# Fitting an antibody to a KTSC domain protein

The target is a KTSC domain-containing protein from Bacteroidota. Its site spans helices, strands and loops, mixing hydrophobic patches with polar and charged side chains.

Target sequence: MIKHLHIIFFLFLAACNSGGSNPENADRISCGHIPENFSSYHEAISVIEKSDFKYSDDVNTTRSSWIRGARFYSCSGNEGYFIIETDNGIYIHKNMPVHVWNAFKTADSFGRFYNAYIKNNYQLLLN

Starting antibody Fv: VH: QVQLVESGPGLVQPSQSLSITCTVSGFSLTDNSIHWVRQSPGKGLEWLGVIMGEDVTDYNAAFISRLSITKDNSKSQVFFKMNSLQPNDTAVYYCDRFRRKEGIIRYWGQGTLVTVSA VL: DVLMTQSPLSLPVSLGDQASISCRSSQTLSYKILKFYLEWYLQKPGQSPKLLIYKASKRYYGVPDRFSGSGSGTDFTLKISRVEAEDLGVYYCFQRFFGSNTFGGGTKLEIK

A model of the two together, with the target as the first chain:
């Protein structure tokens, strides 16, 4: 009984000392540690995928003729990354204000809104 | 029945412009994207650009300075124009239907050979 | 740009053989929050390319079940369980990701 309790307690302490981290989450990036710049779009997507953003959102795009997904990720809640999936693949925008994201979600046309207000703005510039 | 037919000049002189018309049938250009690809012995298959809904375009960075893609939805035609051709632009040029809404559709035209004389 | 490296360049087979074609990308093509953009095409002599596999492993409409695609990350494989005469031609892998849409160099499947 006592030896079993010590072994179980030791395993509990080892699990508690791991602190809610597990091997899958070992490389997660908190909001304060997200890199400011990237050398490639593949690096940017990888970092975003590993990041624990404070705010995340998406919108249903089934009414669009060419936009297939749209997502917004933010640490501050004021601006963030915008990721748009199209018939030509994925595009990433940086420092997009949350009010632009909110307007995009309710636009009559996602495509016209994107072309007018997003496509040539909020560029993710590579180093 | 779905069809894409590329119609081009066949032979182009150096430094001239290339115009190809892709005429489509059996589907609407308002709901489908049209990609352009060329194939040559020296470079294989190369993606050149796309026109999507609401006339939105994107181009291969190597071609963006000399390539323009436009369309007329009512005529079911897509227009490919490339300036300043050189002999290494000799290739078969394809237009290619893509649609992803509730499934995927990918269908290539037969292609048109463009030869740039030396 | 994402480089797509195919091997072998030529694959001689007998009818009825199993065939295996490799495609390697210079960058990962699989992400948890994004969809795969890896496709396989067959081009028969005198024809345009035809889609066989999309999303790395899904057969396109009308493609026989002897074709299968697999892989993730940077390494992808197309297999043909029993080669038929209609399977002969050049196989291409293709990826598309923001502004970097590239084909592999091709693998010619031909009779020994």
């Amino acid at each position: 009984m006592i030896k079993h309790l010590h072994i179980i307690f030791f395993l509990f302490l080892a699990a508690c000392n791991s602190g809610g981290s597990n091997p899958e989450n070992a490389d997660r990036i908190s909001c304060g540690h997200i890199p400011e710049n990237f050398s490639s779009y593949h690096e940017a997507i990888s970092v975003i995928e590993k990041s624990d953003f404070k705010y995340s959102d998406d919108v249903n795009t089934t009414r669009s003729s060419w936009i297939r997904g749209a997502r917004f990720y933010s640490c501050s809640g004021n601006e963030g990354y915008f990721i748009i999936e199209t018939d030509n693949g994925i595009y990433i925008h940086k420092n997009m204000p949350v009010h632009v994201w909110n307007a995009f979600k309710t636009a009559d046309s996602f495509g016209r809104f994107y072309n007018a207000y997003i496509k040539n703005n909020y560029q993710l510039l590579l180093n | 029945q779905v069809q894409l037919v590329e119609s081009g000049p066949g032979l182009v002189q150096p430094s001239q412009s290339l115009s190809i018309t892709c005429t489509v049938s059996g589907f609407s250009l308002t709901d489908n994207s049209i990609h352009w690809v060329r194939q040559s012995p020296g470079k294989g298959l190369e993606w050149l650009g796309v026109i999507m809904g609401e006339d939105v375009t994107d181009y291969n960075a190597a071609f963006i300075s000399r390539l323009s893609i436009t369309k007329d939805n009512s005529k079911s035609q897509v227009f490919f124009k490339m300036n300043s051709l050189q002999p290494n632009d000799t290739a078969v040029y394809y237009c290619d239907r893509f649609r992803r809404k509730e499934g995927i559709i990918r269908y290539w035209g037969q292609g048109t050979l463009v030869t740039v004389s030396a | 740009d994402v480089l797509m490296t195919q091997s072998p360049l030529s694959l001689p087979v007998s009818l009825g053989d199993q065939a295996s074609i490799s495609c390697r990308s210079s960058q990962t093509l699989s992400y948890k929050i994004l969809k795969f953009y890896l496709e396989w095409y067959l081009q028969k002599p005198g024809q345009s390319p035809k889609l066989l596999i999309y999303k790395a492993s899904k057969r396109y409409y009308g493609v026989p079940d002897r074709f299968s695609g697999s892989g993730s990350g940077t390494d992808f494989t197309l297999k043909i369980s029993r080669v038929e005469a209609e399977d002969l031609g050049v196989y291409y892998c293709f990826q598309r990701f923001f502004g970097s849409n590239t084909f592999g160099g091709g693998t010619k499947l031909e009779i020994k």

Every structure and outcome here is computed from modelled interfaces, and none is measured. Numbering is sequential along each chain. Antibody residues are marked heavy or light, and all others are the target's. Each round mutates the incumbent, the best design so far.

## Round 1

Problem: With heavy V50Y and G53L plus light F98L and N101D, does the antibody become less sticky?

Solution: Yes, it is predicted to be less sticky, so the starting design stays. Light Leu98 loses phenylalanine's contact with Tyr91 and backbone hydrogen bond to Ile90, while light Asp101 lets go of Asn88. Heavy Tyr50 gains a hydrogen bond to Tyr91, apparently too little compensation.

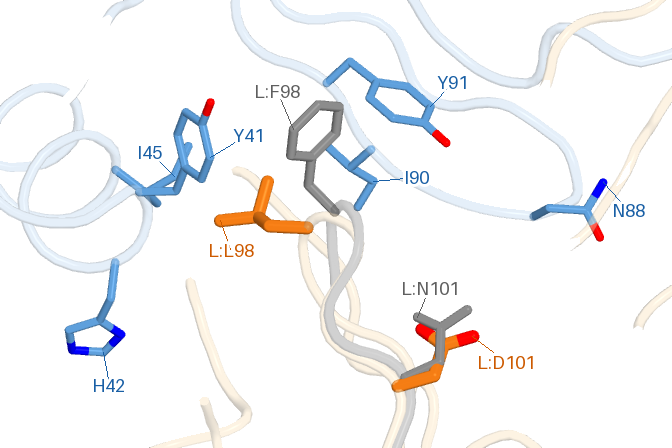
Light F98L and N101D near target Asn88, Ile90 and Tyr91, with old side chains gray, new ones orange and target residues blue. Here and below, any dashes link polar atoms that lie close in one sampled model; a bond that most other predictions lack is treated as absent in the text.

## Round 2

Problem: Do heavy M52F and light F97Q reduce affinity?

Solution: No, predicted affinity increases, and both are carried forward. Heavy Phe52 lies against Trp66, Asp87 and Asn88 as methionine did, and its rigid ring may suit the tryptophan better. Light Gln97 largely gives up phenylalanine's contact with His42. Either mutation could be responsible.

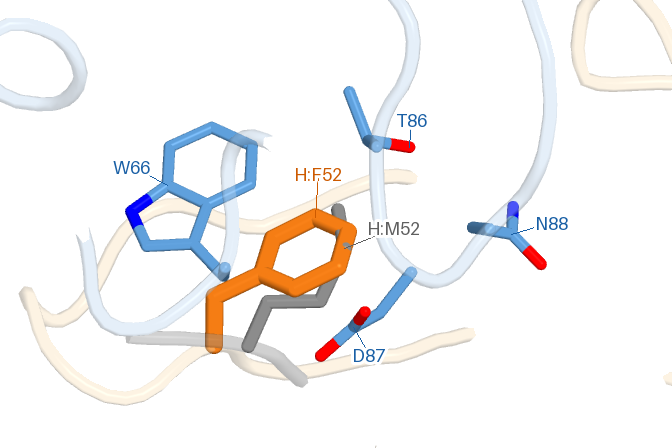
Heavy M52F near target Trp66, Asp87 and Asn88.

## Round 3

Problem: Could heavy D31F with light Y31K and N101R boost binding?

Solution: No, predicted binding falls sharply, and no reliable pose emerges. In the incumbent, light Tyr31 rests against Ile45, Ser46 and Glu49, and light Asn101 hydrogen-bonds to Asn88. Long, charged replacements may fit neither spot.

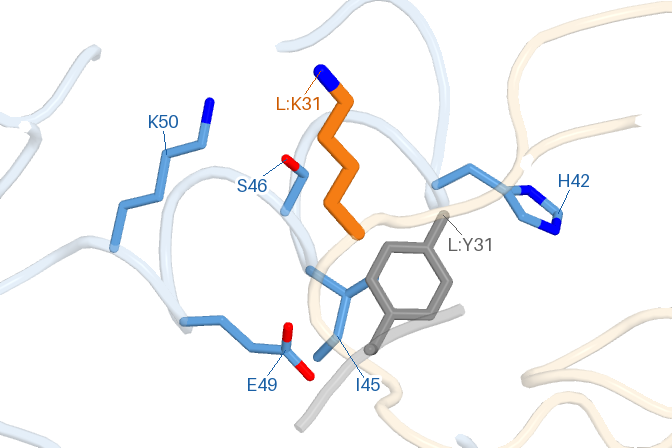
Light Y31K, overlaid on the incumbent's pose, near target His42, Ile45 and Glu49.

## Round 4

Problem: Are heavy K101W and light I33P, Y37P and F98S a help, a hindrance or neither?

Solution: A large predicted hindrance, with the antibody's placement left uncertain. Light Phe98 normally nestles among Tyr41, His42, Ile45, Ile90 and Ile92, a mostly hydrophobic patch that serine probably cannot cover. Two prolines may also distort the first light-chain loop.

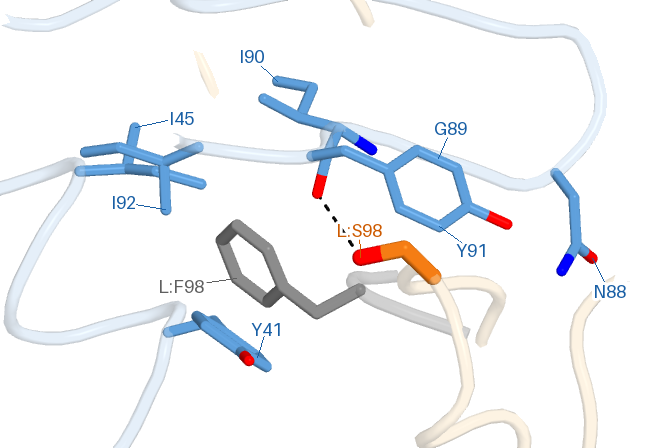
Light F98S near target Tyr41, Ile45 and Ile90.

## Round 5

Problem: Better, worse or tie: which describes heavy D58N with light Y31M and R96T?

Solution: Far worse, by prediction. Light Met31 keeps similar packing but loses tyrosine's hydrogen bond to the His42 backbone, and light Thr96 withdraws from Asn88. Heavy Asn58 still bonds to Tyr91. These modest changes do not fully explain so large a drop.

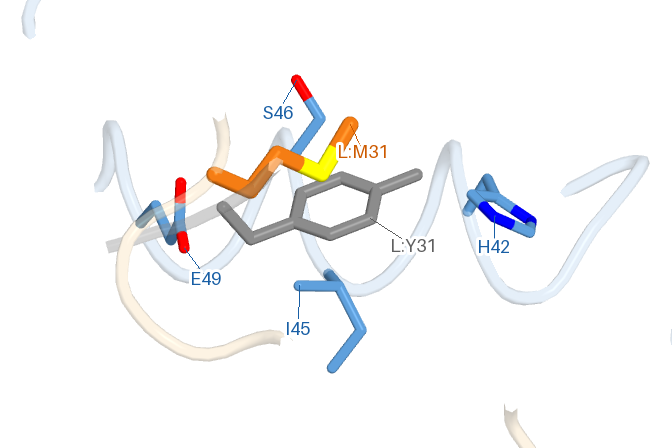
Light Y31M near target His42, Ile45, Ser46 and Glu49.

## Round 6

Problem: Do light Y31S, I33W, K35S and Y37R make the antibody less sticky?

Solution: Yes, much less sticky in the model. Light Ser31 only grazes Glu49, abandoning the helix surface that tyrosine covered. Light Ser35 hydrogen-bonds to Glu85 and light Arg37 forms a salt bridge with it, but these polar links seemingly cannot replace the lost aromatic packing.

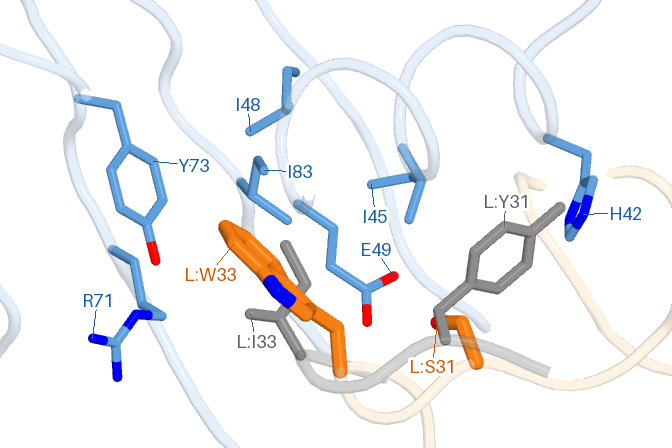
Light I33W and Y31S near target Ile45, Ile48, Glu49 and Ile83.

## Round 7

Problem: Does heavy E54D with light S30D and G99P lower affinity?

Solution: No, computed affinity rises, and all three join the incumbent. The shorter heavy Asp54 gives up bonds to Ser109 and Arg112 but settles against Trp66, keeping its hydrogen bond there. Light Pro99 presses on Tyr91, which glycine hardly reached, and may stiffen its loop. Light Asp30 makes no lasting contact. Credit cannot be divided among them.

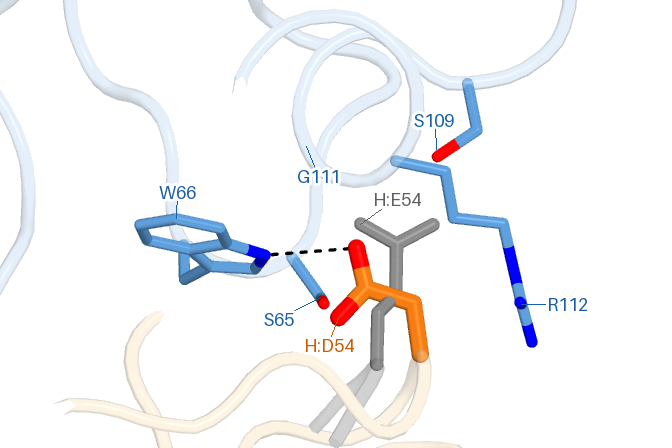
Heavy E54D near target Trp66, Ser109 and Arg112.

## Round 8

Problem: Could light Y37F and F98I strengthen binding?

Solution: No, they are expected to weaken it. Lacking a hydroxyl, light Phe37 loses the hydrogen bond to Glu85. Light Ile98 leaves His42, Ile45 and Ile90, perhaps because its branched side chain has less reach than phenylalanine.

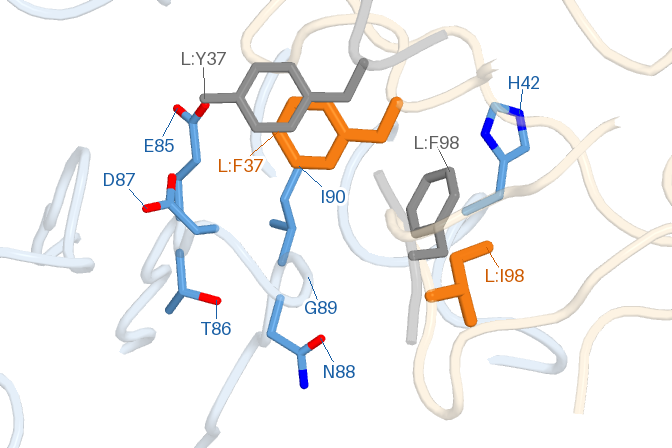
Light Y37F and F98I near target His42, Glu85 and Ile90.

## Round 9

Problem: What is the verdict on heavy V56G with light P99F and N101S: help, hindrance or neither?

Solution: A major hindrance to predicted binding. Heavy Gly56 surrenders most of valine's contact with Trp66, Arg112 and Asn115, and light Ser101 loses the hydrogen bond to the Asn88 backbone. Light Phe99 still meets Tyr91, but neighbouring backbone bonds to Gly89 and Ile90 vanish, suggesting a shifted loop.

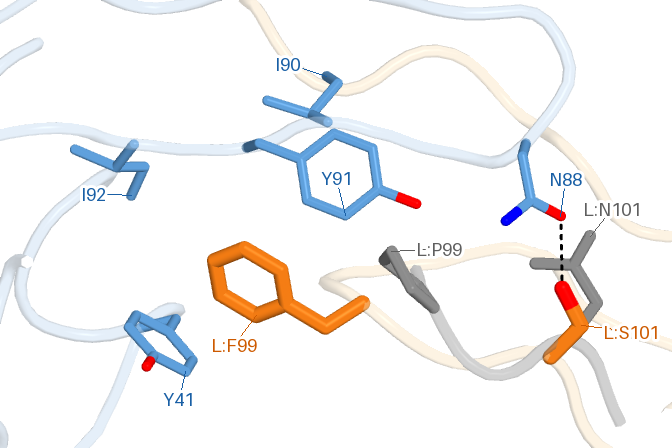
Light P99F and N101S near target Asn88, Ile90 and Tyr91.

## Round 10

Problem: Should heavy D54M and T57A with light Y37V and N101T be tagged better, worse or tie?

Solution: Far worse in the prediction, with no trustworthy pose to inspect. The replaced residues hydrogen-bond to Trp66, Lys119, Glu85 and Asn88 respectively, so several polar anchors may be disturbed together.

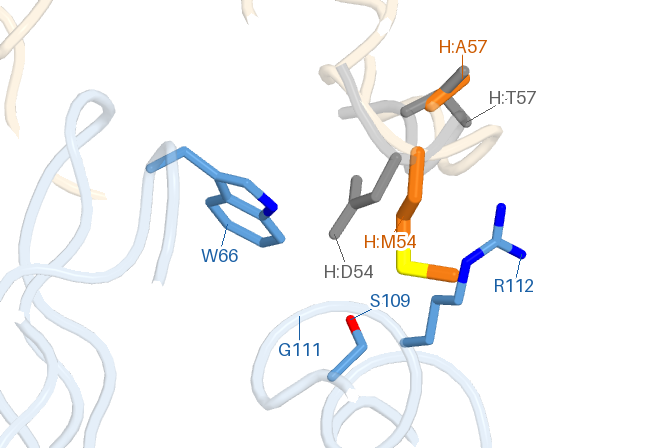
Heavy D54M and T57A, overlaid on the incumbent's pose, near target Trp66 and Arg112.

## Round 11

Problem: With heavy D58E and light L34I, F98V and P99N, does stickiness fall?

Solution: Yes, modelled stickiness falls steeply. Heavy Glu58 trades a hydrogen bond to Tyr91 for a salt bridge with Lys119, and light Arg96 loses its backbone bond to Gly89. Yet light Ile34, Val98 and Asn99 all touch the target, so the contacts explain little.

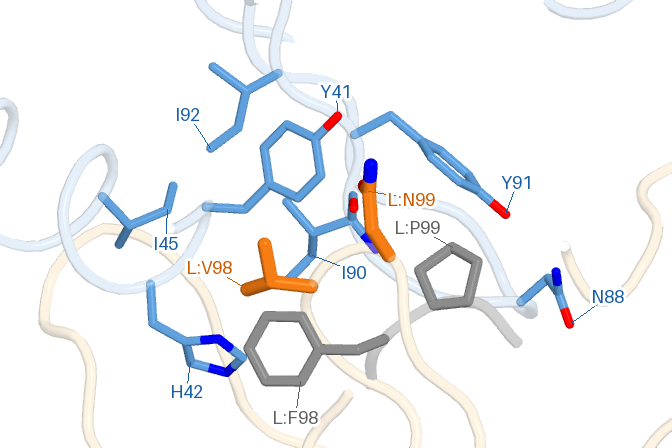
Light F98V and P99N near target Tyr41, Ile90 and Tyr91.

## Round 12

Problem: Do light I33R, L34G, F36T and A56V reduce affinity?

Solution: No, predicted affinity improves, and all four are kept. Light Ile33 and Leu34 both touched Ile90, whereas none of the new residues holds a contact. The benefit may come from a rearranged loop: light Tyr31 now hydrogen-bonds to Glu49 and Arg71, and light Thr28 meets His42, although light Tyr37 releases Glu85.

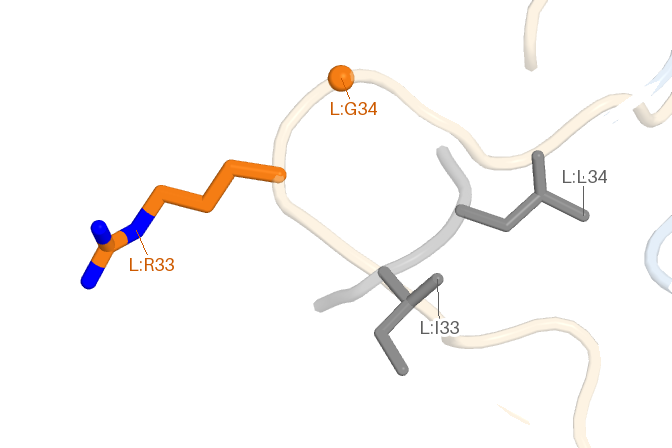
Light I33R and L34G, with the old antibody overlaid on the new pose and no target residue close enough to draw.

## Round 13

Problem: Could heavy F98L and light Q27N enhance binding?

Solution: No, computed binding declines. Heavy Leu98 still lies against Asp87, and light Asn27 makes firmer contact with His42. Elsewhere, light Asn101 loses its hold on Asn88, a possible indirect cause, though other contacts with Asn88 appear.

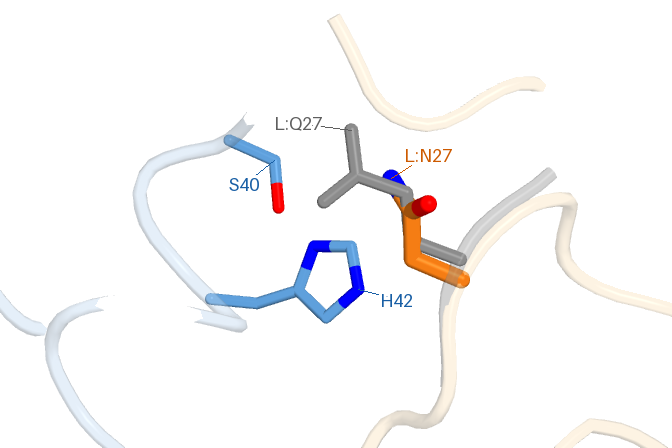
Light Q27N near target Ser40 and His42.

## Round 14

Problem: Do heavy F52Q and D54R with light Y31L and F98A help, hinder or do neither?

Solution: They greatly hinder predicted binding, and the pose is unresolved. Three aromatic rings disappear from the interface, including light Tyr31, which hydrogen-bonds to Glu49, Arg71 and Glu85. Heavy Arg54 might also be repelled by the target's Arg112.

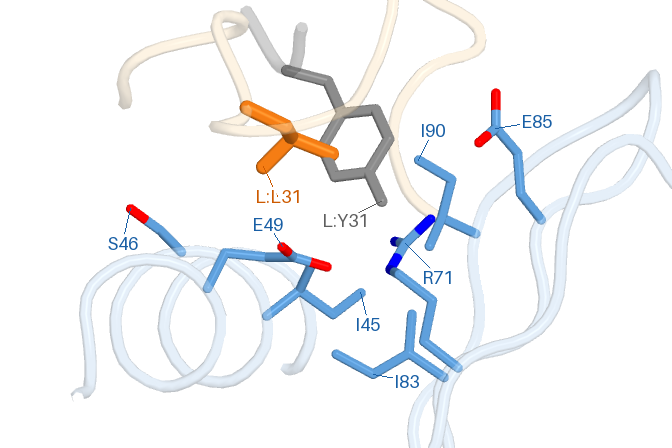
Light Y31L near target Ile45, Glu49, Arg71 and Glu85.

## Round 15

Problem: Is heavy F98D with light K32S, K35N and R96Q better, worse or a tie?

Solution: Worse, as modelled. Removing light Lys32 and Lys35 erases salt bridges to the acidic patch of Glu49 and Glu85. Light Gln96 loses bonds to the Asp87 and Gly89 backbones, and heavy Asp98 leaves Asp87, plausibly through charge repulsion.

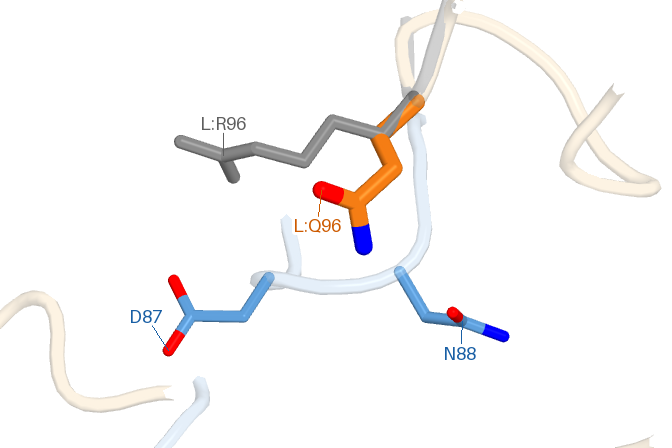
Light R96Q near target Asp87 and Asn88.

## Round 16

Problem: With heavy D58I and light F98M, is the antibody less sticky?

Solution: No, it is predicted to be about equally sticky, and the incumbent stays. Heavy Ile58 exchanges polar links to Tyr91 and Lys119 for packing against Tyr91. Light Met98 loses Ile45 but keeps His42 and Ile90, so a long, flexible hydrophobic side chain may stand in for the ring.

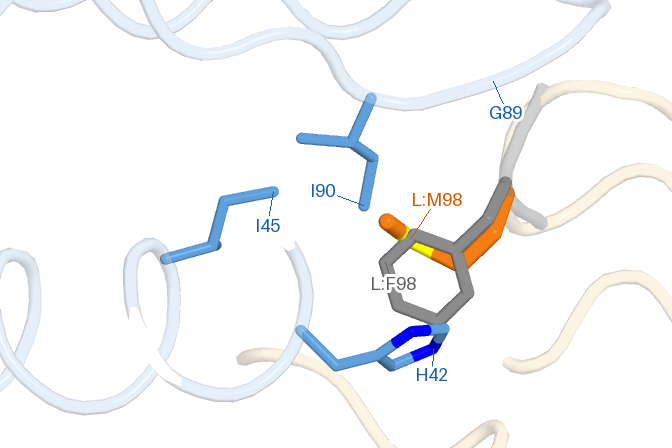
Light F98M near target His42, Ile45 and Ile90.

## What the target wants

The best design comes from round 12 and is predicted to bind far better than the start, with a confidently modelled interface. It carries heavy M52F and E54D, and light S30D, I33R, L34G, F36T, A56V, F97Q and G99P.

Final sequence: VH: QVQLVESGPGLVQPSQSLSITCTVSGFSLTDNSIHWVRQSPGKGLEWLGVIFGDDVTDYNAAFISRLSITKDNSKSQVFFKMNSLQPNDTAVYYCDRFRRKEGIIRYWGQGTLVTVSA VL: DVLMTQSPLSLPVSLGDQASISCRSSQTLDYKRGKTYLEWYLQKPGQSPKLLIYKVSKRYYGVPDRFSGSGSGTDFTLKISRVEAEDLGVYYCFQRQFPSNTFGGGTKLEIK

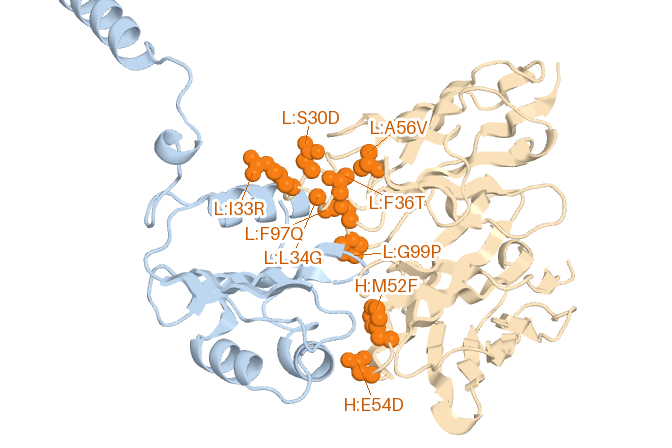
The final complex, with the target pale blue, the antibody pale orange and side chains that differ from the start as orange spheres.

Because mutations always come in groups here, each position's preference is an inference. Around the target's Trp66, the predictions favor an aromatic ring at heavy 52, a short acid at heavy 54 and a compact hydrophobic residue at heavy 56. Heavy Phe98 and Arg100 meet Asp87.

On the light chain, they favor tyrosine at 31, combining packing with hydrogen bonds, and lysines at 32 and 35 facing the target's acidic patch. Light 98 suits phenylalanine, or perhaps methionine, against His42 and Ile90. Light Arg96 and Gln97 pair with the target's strand backbone, light Pro99 covers Tyr91, and light Asn101 holds Asn88.

The predictions disfavor replacing light Tyr31 or Asn101, putting small or branched residues at light 98, and placing like charges near the target's Asp87 or Arg112. Every variant replacing light Tyr37 also fares worse, although the final design does without its hydrogen bond.